The binder covers a surface of helices and loops on a nucleotidyl transferase domain-containing protein, where leucines, valines, prolines and tyrosines lie among charged side chains. It meets this target with two helices of its own. All structures and outcomes here are computed, and none rests on a binding measurement.

Target sequence: MQAVILAGGKGTRLRPYTTVLPKPLVPIGDVPILEVILKQLARRGFREIVISTGHLSELIEAYFGNGQKWGLSIRYVTEPRPLSTAGALSLITGLHDNFLVMNGDILTTLPYRALYNFHVARKAAATIGIFAQAIEINYGVVRTRNGDHLDRFEEKPRLNHFVSMGVNVLNRSAIRHIPKEKPMAMPDLLKKLQQKKERVLCYKAAGTWFDIGSIEHYQIAQDYFEKHHAQFGL

Starting minibinder: MTEEERELETLERLADLLEALVQALAEIVKEADLNDPEAREAIRDAILIIQYAYKRLAARMEEVEKRMERRR

This is the structural model for those sequences.
């Protein structure tokens, strides 16, 4: 099985200042988060890895090399300019008929093989890994009726939504919708597939998914990973 | 300037130093012979050392900022 890792962005600045290390090299436990991802993928049968790189690509390539240390075959494709999360795929040759594509900074227990098998069995053009998130609104939320009557007042409600995890499986045919060497975000590709009435499915993940976009969330992820290391299948 | 503000300023200067080290390491890696296994391991070790330093620095900066928030 083949996986594509999207590691070309500068990343969001974490306090204190992750602008120095590319997001895939940000530590979780005692190793880069991308090392955790690669170990998970290797155990699940994803032996062919393509890493799309940009900012500080030479450090990523020096750290991971050809992947032999983890039983992988890794090759690198360097973005000449930022192409975003789908646009980078336009530079990649030798894609399998179906392949996993994910961000290089995801900490999750998502069963990558099960997601892949779901996609293939259902003959999807794309399958989105989704996760249930509860978001608390720190205000009174008011709903009006007939313009100006109070209909509902909810103090600090919790909204439940499924969010995209940054982990997808694509059929290679989806690449035809990606302009060569032009920026395109993964959500825009997925919406375009839907507009063309192609089969876009959602895989509801159980377990754990961490957004490491803030220092608070990063600390929570660190503590969880150290306490629950075995859950990550390493 | 408070003690917390002074400490945070020092931690930010340490972050700037680590940034300079990463840039220097990236320049060295561009010229390195990555066919030498010992050179590759030394480069990996350097990246891990920098990574560890950032982890500790991040944790300390967050602690200082929480103290500043509690004083407001």

## Step 1: V29Y+K30H

Binder V29 and K30, on the first helix, both touch target E58, the lysine through a salt bridge. What happens if V29Y+K30H puts rings in their place?

Predicted binding is much weaker, so the starting sequence remains the working design. The variant cannot be placed reliably on the target. Crowding by tyrosine or loss of the positive charge could be responsible.

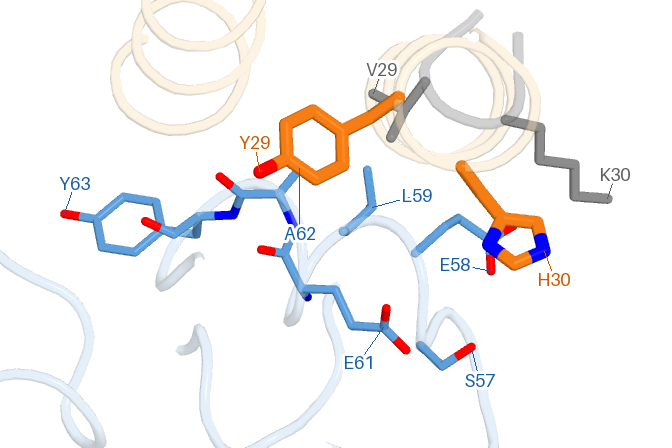
V29Y+K30H overlaid on the earlier pose near target E58 and L59, with old side chains gray, new ones orange and target residues blue. In every panel, a dashed line is a polar contact in that particular model; a bond that most other predictions lack is treated as absent in the text.

## Step 2: R44L+K55H

On the binder's second helix, R44 hydrogen-bonds to the backbone of target Y63 but lies near the like-charged target K69. Binder K55 bonds to the backbone of target G29 and pairs with E226. How does R44L+K55H fare?

It is expected to reduce affinity sharply and is dropped. No dependable binding arrangement emerges, perhaps because neither replacement reproduces those long-reaching hydrogen bonds.

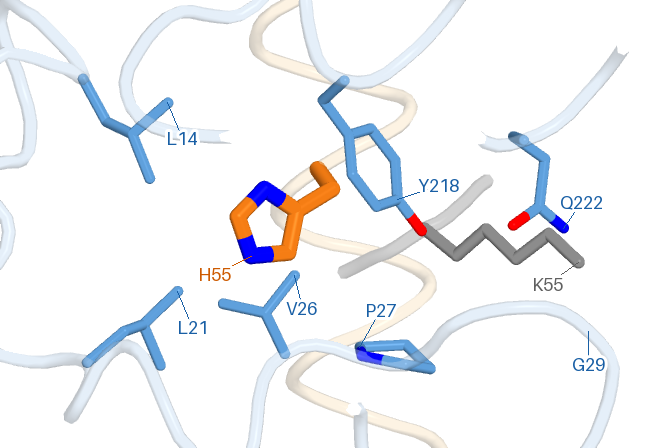
K55H beside target G29, Y218 and Q222.

## Step 3: K30Y+K55L

K30Y+K55L replaces the binder lysines that pair with target E58 and E226. What does trading charge for hydrophobic surface do?

The trade is predicted to be very harmful and is not kept. The binder's position is again uncertain, though the lost salt bridges offer a plausible cause.

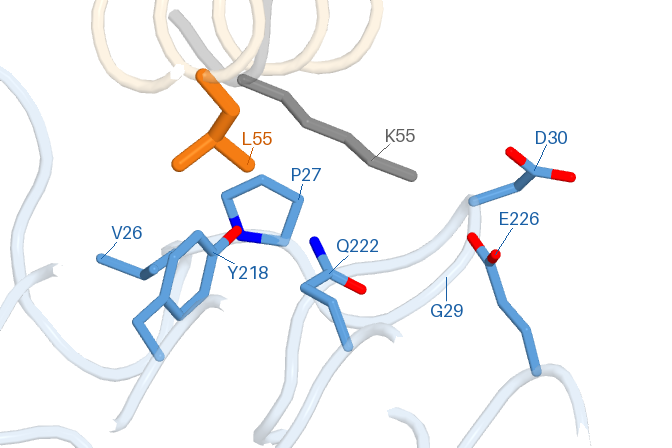
K55L overlaid on the earlier pose near target G29, D30 and E226.

## Step 4: Q51M+M61I

Along the second helix, binder Q51 rests on target P27 and P32, and binder M61 on target P16. What follows from Q51M+M61I?

Predicted binding is much stronger, and this becomes the working design. M51 keeps both prolines and adds target V31, while I61 meets target L14, R15 and I215. The first helix also gains contacts through binder L8 and A15. Methionine probably suits its nonpolar patch better than glutamine, but either edit could drive the gain.

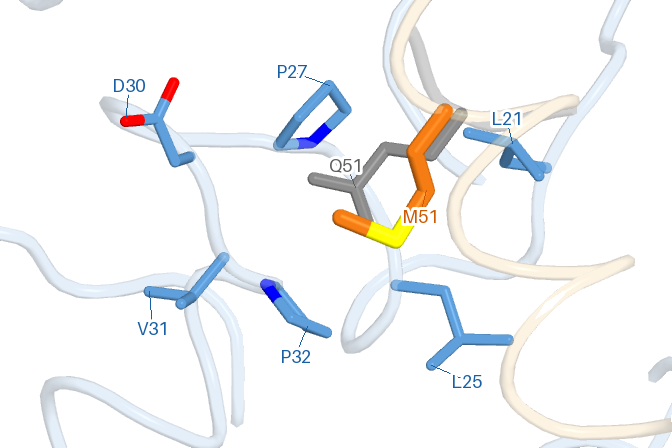
Q51M among target P27, V31 and P32.

## Step 5: E19Y+K55Q

Binder E19 lies against target T18 and V20, while binder K55 now pairs with target D30 and E226 and still bonds to G29. How does E19Y+K55Q compare?

It is predicted to weaken binding and is set aside. The binder shifts, with Y19 on target T19, V20 and L21, and Q55 on target V26 and Y218. Like histidine and leucine before it, glutamine may lack the charge this acidic spot favors.

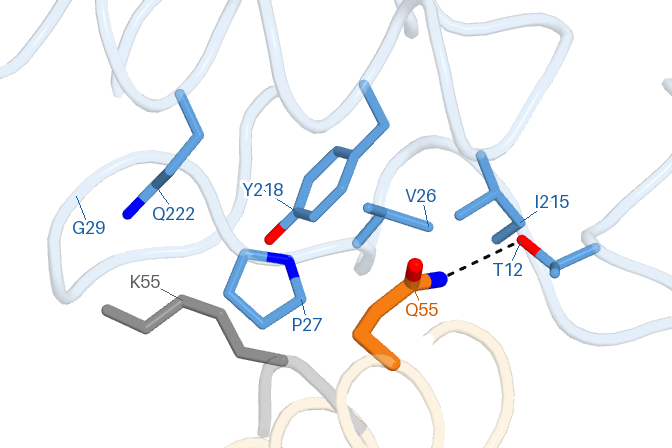
K55Q near target V26, G29 and Y218.

## Step 6: L48D+E65M

Binder L48 leans on target Y63, and binder E65 forms a salt bridge with target R15. What if L48D+E65M adds a charge at one site and removes it at the other?

The pair is expected to enhance affinity and joins the working design. D48 still touches Y63 and now hydrogen-bonds to it, while M65 reaches target I215. The new bond, the hydrophobic contact or both may outweigh the lost salt bridge.

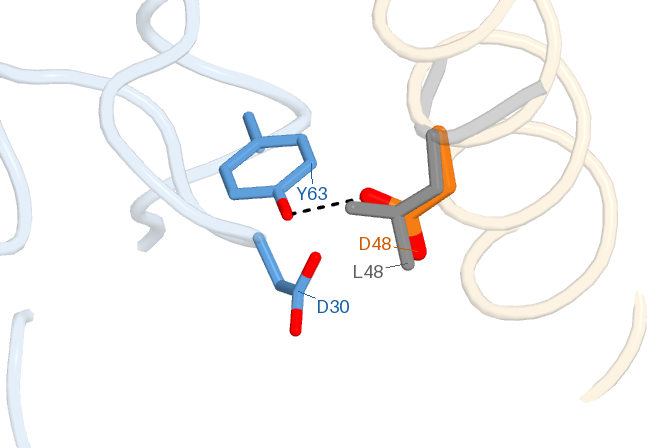
L48D with target D30 and Y63.

## Step 7: L11A+A58K

Binder L11 makes no lasting contact with the target, whereas binder A58 sits against target Y218. What is the effect of L11A+A58K?

Predicted binding is weaker, and both edits are discarded. K58 touches target L14, I215 and Y218, but binder Y54 loses Y218. A long, charged side chain may fit poorly here, though trimming L11 could also matter.

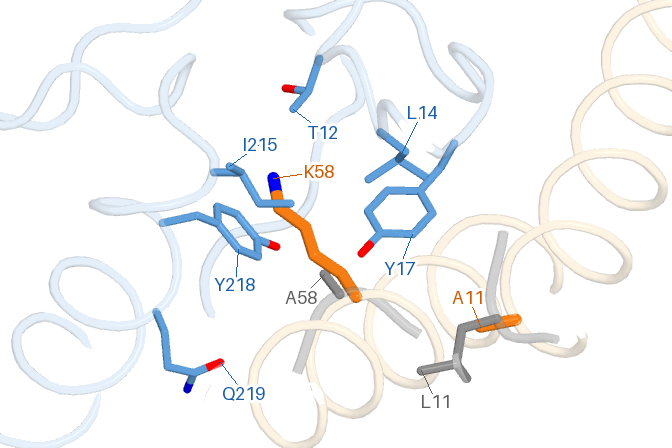
L11A+A58K with target L14, I215 and Y218.

## Step 8: E12D+E62Y

Binder E12 pairs with target R15 and touches P16, while binder E62 contacts target I215 and Q219. Where does E12D+E62Y lead?

This step is predicted to be helpful and is carried forward. D12 touches R15 without the salt bridge, and Y62 lies against target E216 and Q219. Removing a negative charge near E216 may help, although the edits are not tested separately.

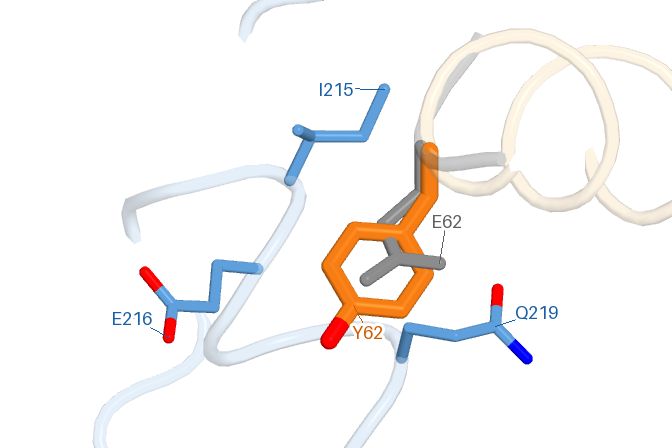
E62Y beside target I215, E216 and Q219.

## Step 9: D16E+A58S

Binder D16 hydrogen-bonds to target T18, and binder A58 nestles against target I215 and Y218. Does slightly enlarging each, with D16E+A58S, matter?

Predicted binding hardly changes, and the working design stands. E16 only grazes T18, while S58 gains a hydrogen bond to target Q219. The gain may offset the loss.

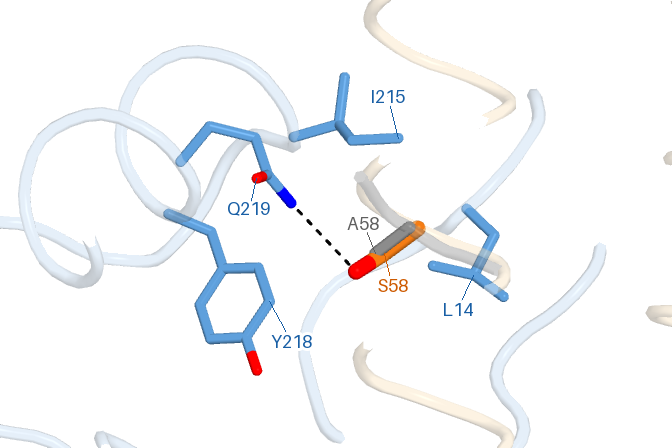
A58S near target I215, Y218 and Q219.

## Step 10: T2S+E19K

Binder T2 sits in a loop without steady contacts, and binder E19 touches target T18 and V20. What comes of T2S+E19K, which reverses the latter's charge?

The pair is predicted to be harmless but no help, and is not adopted. K19 hydrogen-bonds to target T19, while binder D12, I61 and M65 lose target R15, possibly cancelling any benefit.

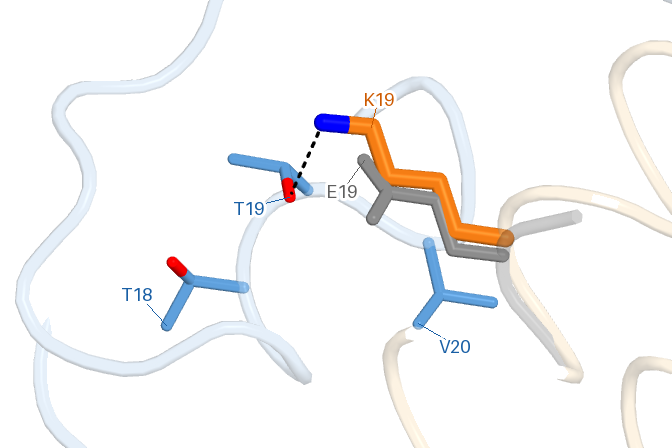
E19K alongside target T18, T19 and V20.

## Step 11: L8M+E19K

Binder L8 rests on target R15. How does L8M+E19K do, combining a flexible methionine there with the same reversal beside target T18 and V20?

Expected affinity is about the same, so neither edit stays. M8 keeps R15 and K19 keeps V20, suggesting that these contacts depend mostly on side-chain carbons.

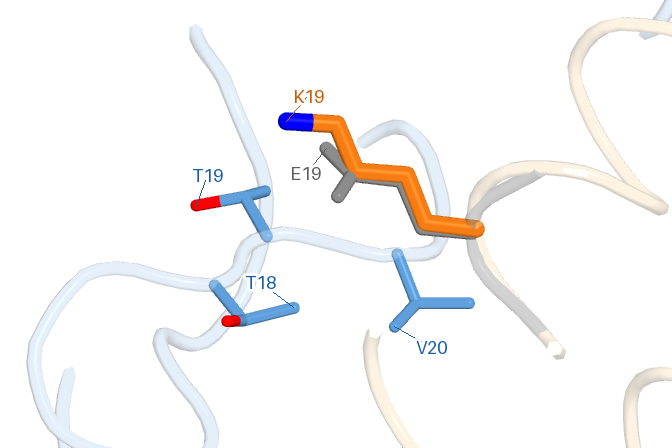
E19K facing target T18, T19 and V20.

## Step 12: L25F+M65I

Binder L25 meets target L59, and binder M65 spans target R15 and I215. What does reshaping these hydrophobic residues with L25F+M65I bring?

Predicted binding stays level, and the working design is unchanged. F25 still meets L59, while I65 retains only R15. Both sites seem to tolerate another nonpolar shape.

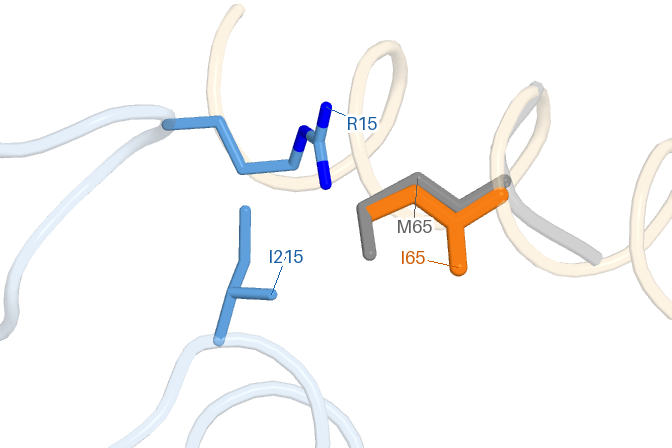
M65I with target R15 and I215.

## Step 13: Y54M+Y62K

Binder Y54 hydrogen-bonds to the backbone of target T12 amid L14, V20, L21, P27 and Y218. Binder Y62 covers target E216 and Q219. How does the interface respond to Y54M+Y62K?

The edits are predicted to weaken binding greatly and are rejected. M54 gains target P16 and Y17 but loses T12, L14 and Y218, and K62 keeps only Q219. Losing the ring and hydroxyl of Y54 is a likely cause, though K62 may contribute.

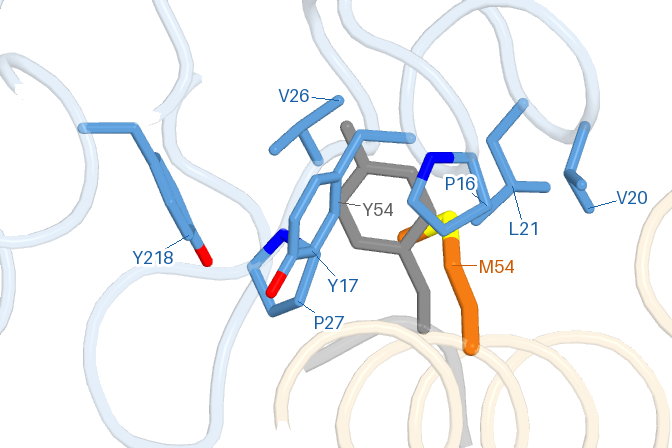
Y54M among target P16, Y17, V20, L21 and Y218.

## Step 14: M51K+Y54V

Binder M51 touches target P27, P32 and Y63, a helical turn from binder Y54 and its bond to target T12. What about M51K+Y54V?

This pair is expected to reduce affinity and is left behind. K51 bonds to the backbone of target D30 but leaves Y63, while V54 loses target T12, L14, P27 and Y218. Valine is probably too small to replace tyrosine, and a charge among the prolines may also be costly.

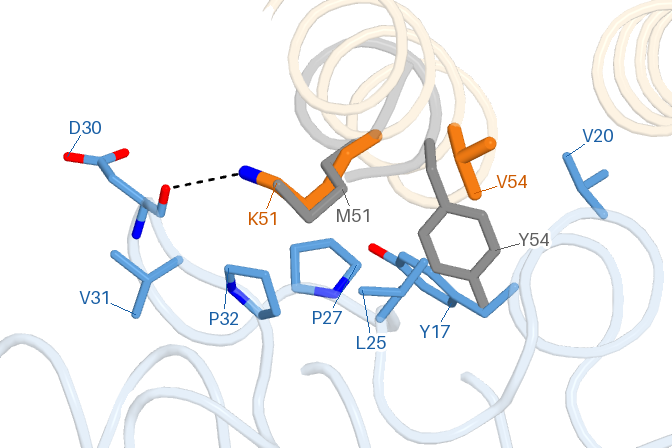
M51K+Y54V near target V20, P27, D30 and P32.

## Step 15: R44M+A58H

Binder R44 bonds to the backbone of target Y63, and binder A58 adjoins target I215 and Y218. Which way does R44M+A58H move the design?

Predicted binding is weaker, so the working design holds. M44 touches Y63 without the bond, although binder R40 now supplies one, and H58 adds target Q219. Since serine is tolerated at 58 while lysine and histidine accompany losses, bulk there may be the problem.

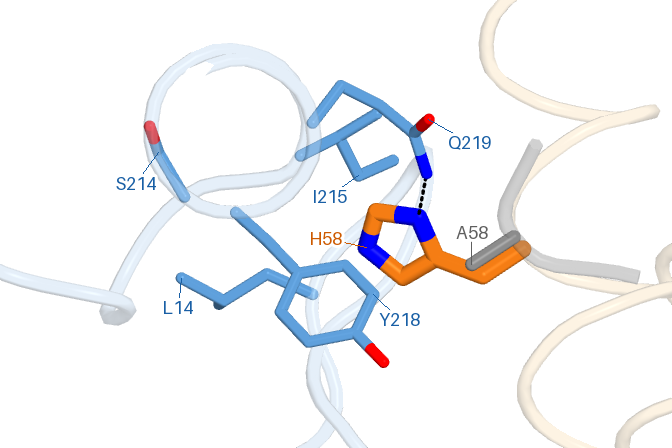
A58H beside target I215, Y218 and Q219.

## Step 16: E19K+A53I

Binder A53 has no persistent target partner, while binder E19 still touches target T18 and V20. What does E19K+A53I change?

Expected affinity is essentially unchanged, and the edits are not retained. K19 touches only V20 and I53 finds no partner, so the added bulk apparently offers the interface little.

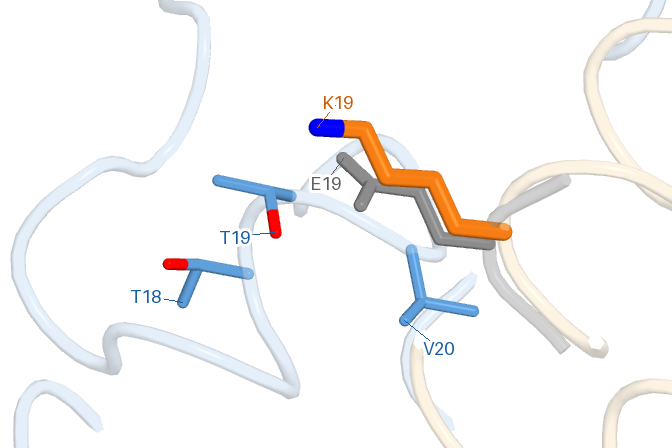
E19K next to target T18, T19 and V20.

## What the target favors

The best design comes from step 8 and carries E12D+L48D+Q51M+M61I+E62Y+E65M. Its interface is modelled with confidence, and its predicted binding is much stronger than at the start.

Final sequence: MTEEERELETLDRLADLLEALVQALAEIVKEADLNDPEAREAIRDAIDIIMYAYKRLAARIYEVMKRMERRR

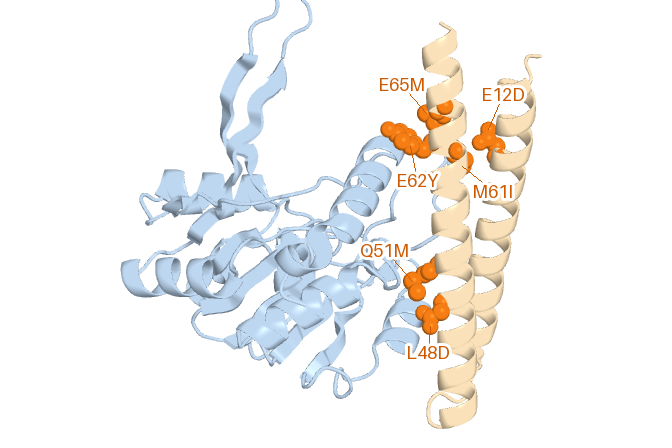
The whole final complex, with the target pale blue, the binder pale orange and side chains that differ from the start as orange spheres.

Because the edits come in pairs, preferences at single positions are inferences. The predictions favor a largely hydrophobic face on the binder's second helix: methionine at 51 against target P27 and P32, tyrosine at 54 for packing and a backbone hydrogen bond, and nonpolar residues at 61 and 65 near target I215. Around it, they favor binder R44 and D48 bonding to target Y63, lysine at 55 beside target G29 and D30, and tyrosine at 62 against target E216.

On the first helix, they favor keeping binder V29 and K30 beside target E58, while position 19 accepts either charge. They argue against bulk at binder position 58, a charge at 51, a nonaromatic residue at 54 and loss of the positive charge at 55.